A tyrosine on one of the target's strands marks this binding site, offering both an aromatic ring to lean on and a hydroxyl to hydrogen-bond with. Around it lie nonpolar strand residues, a charged helix and polar loops. The target is a nuclear transport factor 2 family protein from an unclassified Novosphingobium.

Target sequence: MDLDPRLQDMLDHHEIRQLLATYCHGCDRGDEVEMAGTYAAESWDDHGPRKMEGRRFSIETVEESLRTTKVVSHQLGQSLIKVDGDRAGAETYFIATLIYPGRNGTADRLNQLGGRYVDRLVREGGEWRIRERICVREWSNSQPIEADFLAGRGFEPTRRGQEDHSYAALGLNHAGNPWLHEVTA

The starting design was a 66-residue minibinder: MNILLRIANEYVKEGQSDLDEFKAYLDKVRKDYDDFEESDKAQFDAVVQMANDGVPIESIFAVFMV

Predicted structure:
Amino acid sequence: MDLDPRLQDMLDHHEIRQLLATYCHGCDRGDEVEMAGTYAAESWDDHGPRKMEGRRFSIETVEESLRTTKVVSHQLGQSLIKVDGDRAGAETYFIATLIYPGRNGTADRLNQLGGRYVDRLVREGGEWRIRERICVREWSNSQPIEADFLAGRGFEPTRRGQEDHSYAALGLNHAGNPWLHEVTA
Amino acid sequence: MNILLRIANEYVKEGQSDLDEFKAYLDKVRKDYDDFEESDKAQFDAVVQMANDGVPIESIFAVFMV
């Protein structure tokens, strides 16, 4: 099946953007398996003082965030992607927001970290994966925040784990979206 | 052992919000420093520096997670 190289390039760009969104979904939902699955079998993640194999990074950071945070949320910005066969490079802007609960009567704390994921990507088994990631830090902000005025007022809360509505909507658990019916166990 | 998880567990368990108490805990952890993996040494050194600079404890954890 011979695709126009421009069409193949568009498909690769699309798949890479979905991979990056999948990383964020895993991280933000406390899903270490999903997050780790975005890394190649042999991978490297460079978060400055925290440098390690990417799947290990995923497992450790999710375990830590589940114990310490109320909310983790990524917003991805633009990606500049260059594809060369089964390899690619990407630069993706992000803002990550983490909310920590207050302790001993203190206010909750909001941390925002802005930067870029600078990635080298490879295709493994037909799927794009992060081979190397450098997380470039550009700015940060930390401040106490008022209690969430939406809590307890009938709005659907964010959840970590498979109880989050995204899993059913995306067909990622066996409860499933009926339009994505027949998720195999 | 993952040093950040060890520190986070103690933070959760003890309810530490006092930076001086947190620094005292870090001094206890430092006794094991020579046995850390190099990545753990780098992470621990960064935690200590941020604590000495007065960075809120919660912000210290945040920088390594995303």

Every structure and binding effect here was computed, not measured. Each trial mutated the working design, the best one so far, and only improvements were carried forward.

## Trial 1: Tyr11Leu and Val66Ile

Predicted binding after Tyr11Leu and Val66Ile was about the same. At the binder's C-terminus, the larger Ile66 added contact with the target's Phe94 and Leu113, while Leu11 in helix 1 gave up a hydrogen bond to target Arg103. A gain and a loss may have cancelled, but neither mutation was tested alone.

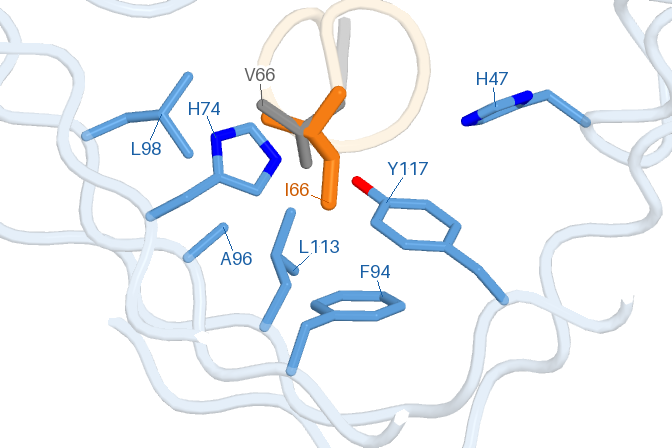
Val66Ile, with the old side chain gray, the new one orange, and target residues including His74, Phe94 and Leu113 blue. Throughout, dashed lines are the polar contacts of just the one model drawn; the text goes by what most predictions agree on, which may be fewer bonds.

## Trial 2: Asn9Asp and Gln43Met

Introducing Asn9Asp and Gln43Met improved modelled binding, and both joined the working design. In helix 1, Asp9 turned a hydrogen bond with target Arg67 into a salt bridge. In helix 3, Met43 lost glutamine's hydrogen bond to target Arg50 but still lay against it. The new charge pair is a plausible cause, though the credit cannot be divided.

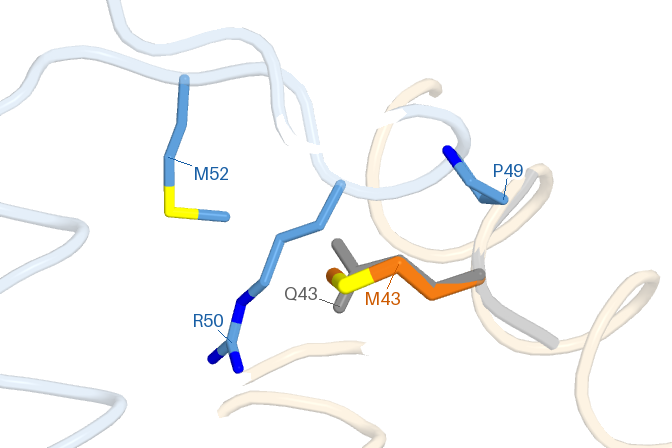
Gln43Met beside the target's Pro49, Arg50 and Met52.

## Trial 3: Leu4Tyr and Lys13Gln

The variant with Leu4Tyr and Lys13Gln, both in helix 1, was expected to bind more weakly than the working design. Tyr4 reached target Glu64 as well as Arg50, while Gln13 lost lysine's faint contact with target Arg103. The salt bridge from binder Glu37 to target Arg56 also disappeared, so the bulkier ring may have shifted the fit.

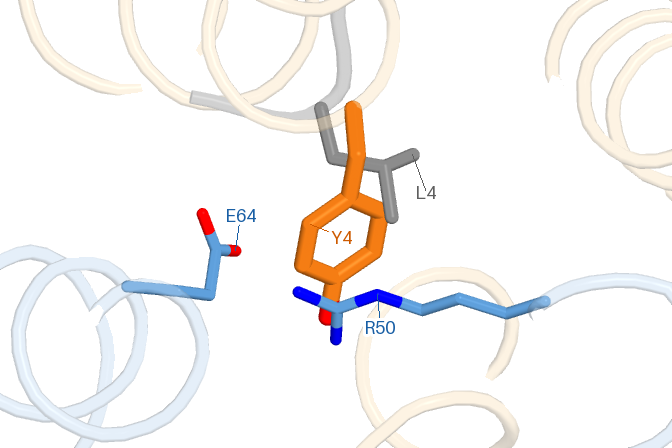
Leu4Tyr with the target's Arg50 and Glu64.

## Trial 4: Ser59Asp and Ala62Ser

With Ser59Asp and Ala62Ser in helix 4, computed binding was judged worse. Asp59 added a salt bridge to target Arg109, and Ser62 hydrogen-bonded to target Asn111, where alanine had simply nestled. However, binder Met65 lost contact with target Leu98. A hydroxyl is costly to take out of water, and may have suited this partly nonpolar spot poorly.

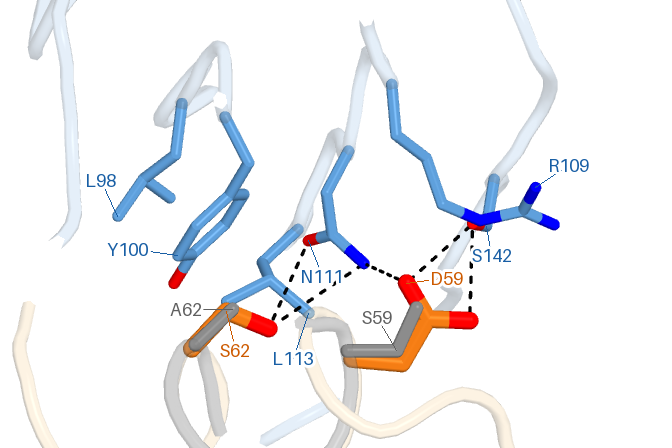
Ser59Asp and Ala62Ser among target residues including Leu98, Tyr100, Arg109 and Asn111.

## Trial 5: Gly15Asp

The outcome of Gly15Asp was a large predicted gain in binding, and the mutation was kept. In the loop after helix 1, glycine had offered only a backbone hydrogen bond to target Asn104. Aspartate formed a salt bridge with target Arg103, hydrogen-bonded to the backbone of Asn104 and rested against both.

Binder Tyr11 also settled against target Thr68. These gains apparently outweighed the loss of backbone hydrogen bonds from binder Tyr11 and Val12 to Arg103.

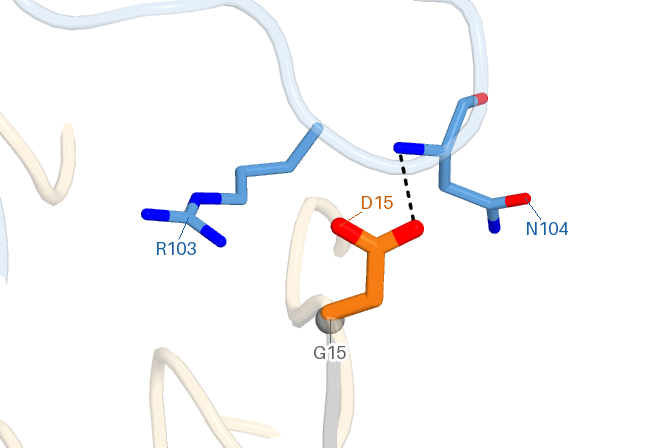
Gly15Asp with the target's Arg103 and Asn104.

## Trial 6: Ser17His and Val63Leu

Modelled binding after Ser17His and Val63Leu was weaker. In the loop, His17 touched target Arg103 as serine had, and in helix 4, Leu63 added contact with target Leu113. But binder Tyr11 and Asp15 no longer lay snugly against Arg103, suggesting that the extra bulk disturbed an existing fit.

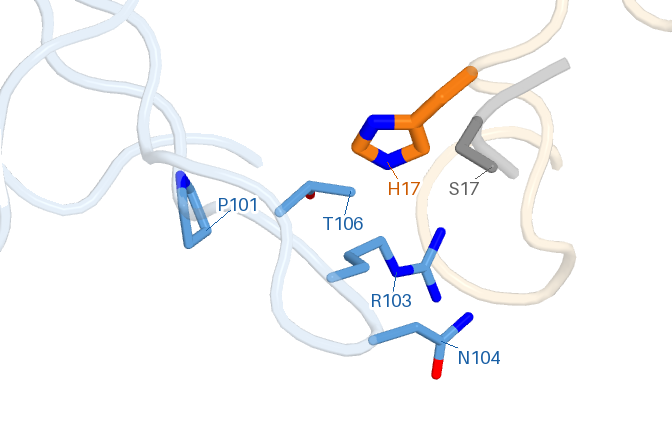
Ser17His near the target's Pro101, Arg103, Asn104 and Thr106.

## Trial 7: Gln16Met

The Gln16Met variant was expected to bind about as tightly as the working design. Both side chains only grazed target Arg103, so the chemistry of this loop position probably mattered little.

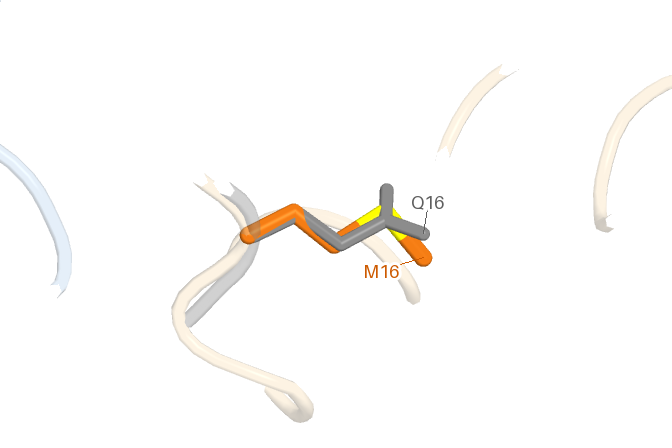
Gln16Met, with no target residue close enough to be drawn.

## Trial 8: Ala42Thr

Introducing Ala42Thr brought no real shift in predicted binding. In helix 3, alanine had just brushed target Pro49, whereas threonine pressed against it and hydrogen-bonded to its backbone. The new bond may merely have replaced one with water.

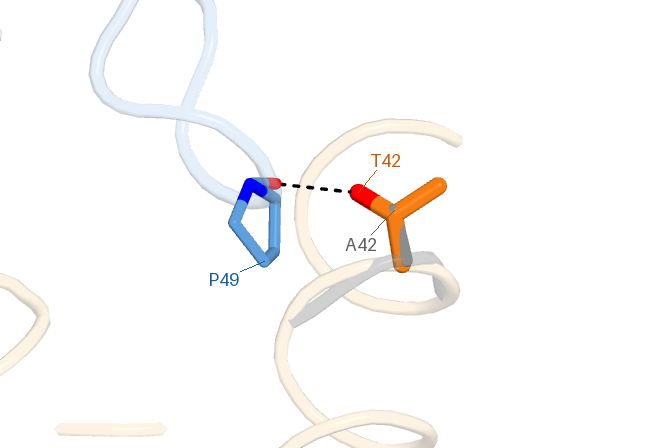
Ala42Thr beside the target's Pro49.

## Trial 9: Pro56Thr

Set against the working design, Pro56Thr was judged equivalent in computed binding. In the loop before helix 4, proline had leaned on target Arg109, while threonine hardly reached it or Ser142. Changes elsewhere, including a salt bridge from binder Asp40 to target Arg56, may have compensated.

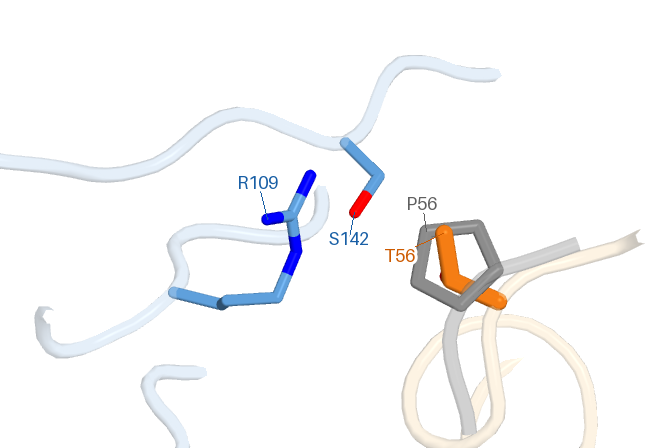
Pro56Thr with the target's Arg109 and Ser142.

## Trial 10: Tyr11Glu

The outcome of Tyr11Glu was a large loss of predicted binding. The tyrosine had rested against the target's Thr68 and Arg103, but glutamate scarcely met the arginine despite its opposite charge. Binder Asp15 also lost its salt bridge and its hydrogen bond to the target loop, suggesting that the ring had helped hold that arrangement together.

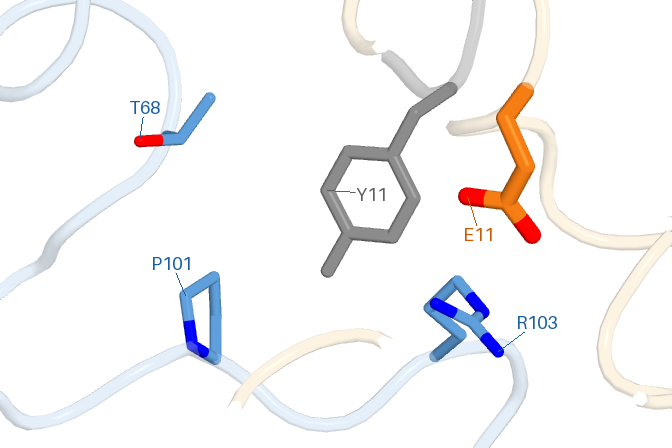
Tyr11Glu near the target's Thr68, Pro101 and Arg103.

## Trial 11: Glu58Val

Computed binding after Glu58Val was far weaker. In helix 4, valine kept glutamate's contact with target Tyr100 and added one with Arg109, so the local contacts don't explain the drop. Removing a negative charge near the target's arginines may have hurt, as may the accompanying rearrangement of binder Asp15 against target Asn104.

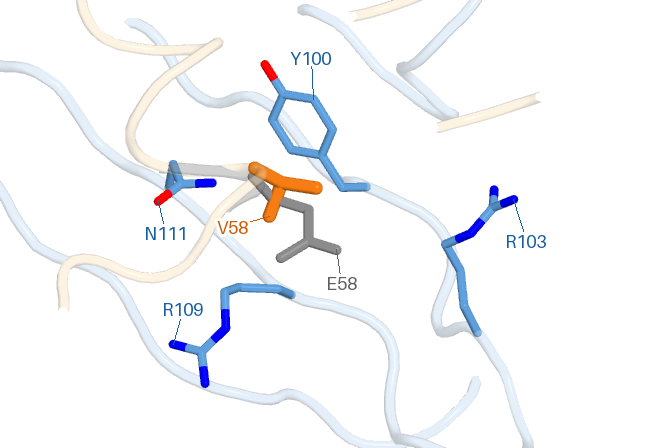
Glu58Val among the target's Tyr100, Arg103, Arg109 and Asn111.

## Trial 12: Val12Trp

Introducing Val12Trp brought a steep decline in modelled binding. Valine had made only glancing contacts from helix 1, while tryptophan pressed against the target's Thr68, Tyr100 and Arg103. Its binder neighbor Tyr11 lost hold of Thr68 and Arg103, so the large indole probably displaced a more useful ring.

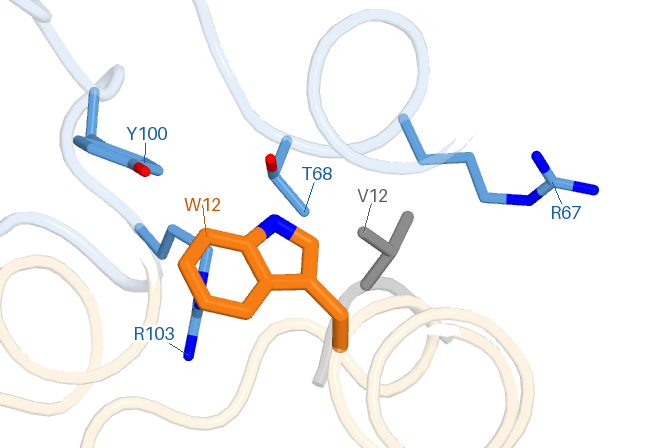
Val12Trp with the target's Arg67, Thr68, Tyr100 and Arg103.

## Trial 13: Asp9Thr and Ala62Gly

The variant with Asp9Thr and Ala62Gly was expected to bind far more weakly. Thr9 gave up the salt bridge to target Arg67. Gly62 kept its backbone hydrogen bond to target Tyr100 but had no methyl group to tuck against Leu98, Tyr100 and Asn111. Binder Asp15 lost its salt bridge too, and either mutation could have been responsible.

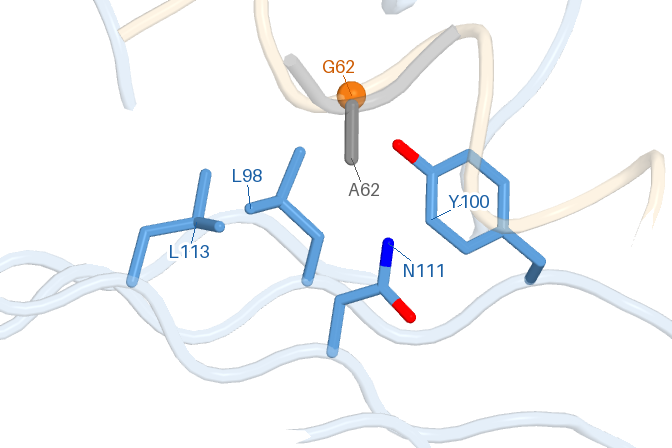
Ala62Gly among the target's Leu98, Tyr100, Asn111 and Leu113.

## Trial 14: Leu4Val and Asp15Gly

With Leu4Val and Asp15Gly, predicted binding was judged far worse. Val4 touched target Glu64 instead of Arg50, and restoring glycine removed the salt bridge to target Arg103. Given trial 5, the missing aspartate was the likelier cause.

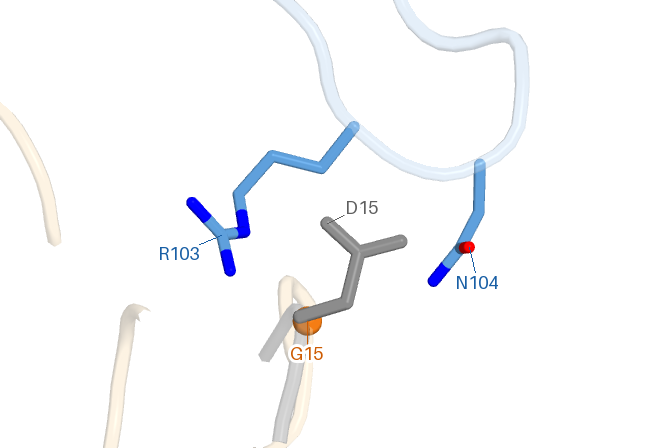
Asp15Gly beside the target's Arg103 and Asn104.

## Trial 15: Gln16Met and Ser59Asp

The outcome of Gln16Met with Ser59Asp was no real change in computed binding. Met16 stayed at the fringe of target Arg103. Asp59 kept serine's hydrogen bonds to the target's Asn111 and Ser142 and again paired with Arg109, to no evident benefit. This points to Ala62Ser as the problem in trial 4, although the working design had changed since then.

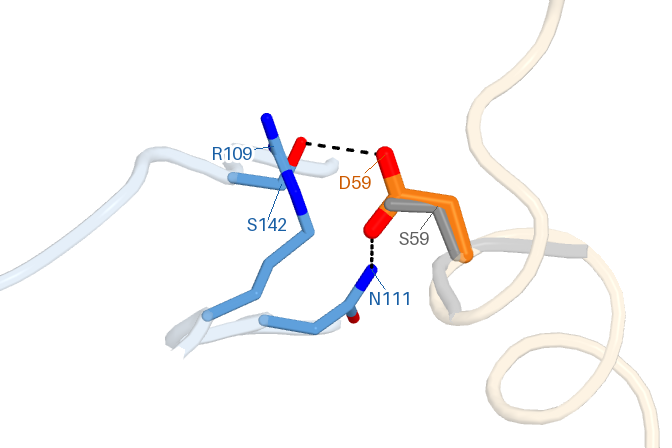
Ser59Asp with the target's Arg109, Asn111 and Ser142.

## Trial 16: Leu4Arg and Tyr11Glu

Predicted binding after Leu4Arg and Tyr11Glu was far weaker. Leu4 had lain against target Arg50, and Tyr11 against target Thr68 and Arg103, but the variant could not be placed reliably, so its contacts are unknown. Tyr11Glu had already been damaging alone, leaving the arginine's effect unclear.

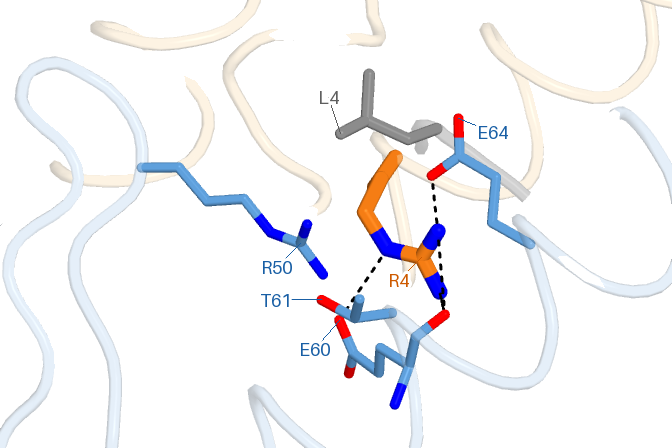
Leu4Arg with the target's Arg50, Glu60, Thr61 and Glu64.

## The final design

The best design came from trial 5 and carried Asn9Asp, Gly15Asp and Gln43Met. It was predicted to bind far better than the start, with a confidently modelled interface.

Final sequence: MNILLRIADEYVKEDQSDLDEFKAYLDKVRKDYDDFEESDKAMFDAVVQMANDGVPIESIFAVFMV

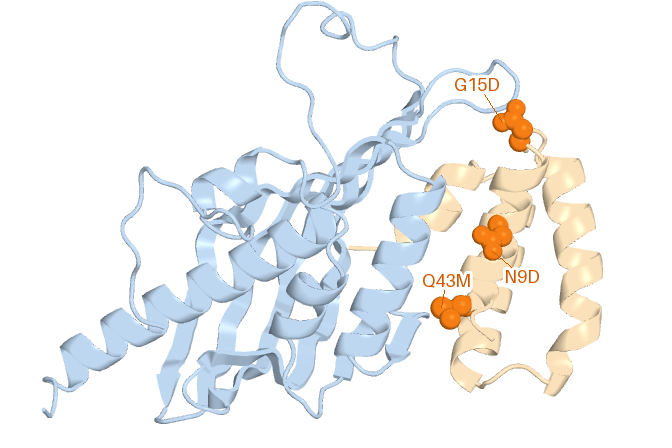
The whole final complex, with the target pale blue, the binder pale orange and side chains that differ from the start as orange spheres.

## What this target wants

The predictions most clearly favor aspartate at binder position 15, facing the target's Arg103 and Asn104, supported by tyrosine at 11. They also favor glutamate over valine at 58. From paired mutations, and so less certainly, they favor aspartate at 9 opposite target Arg67, methionine at 43 against target Arg50, and a small nonpolar alanine at 62 beside target Leu98 and Tyr100. The binder's hydrophobic tail, Phe64 to Val66, covers the target's Pro49, His74 and Leu98, though it was little tested.

The predictions disfavor tryptophan at 12, glutamate at 11 and, in general, mutations that unsettle binder Tyr11 and Asp15. Positions 16, 42, 56 and 59 appear to tolerate the substitutions tried, but an extra hydrogen bond or salt bridge was no guarantee of better predicted binding.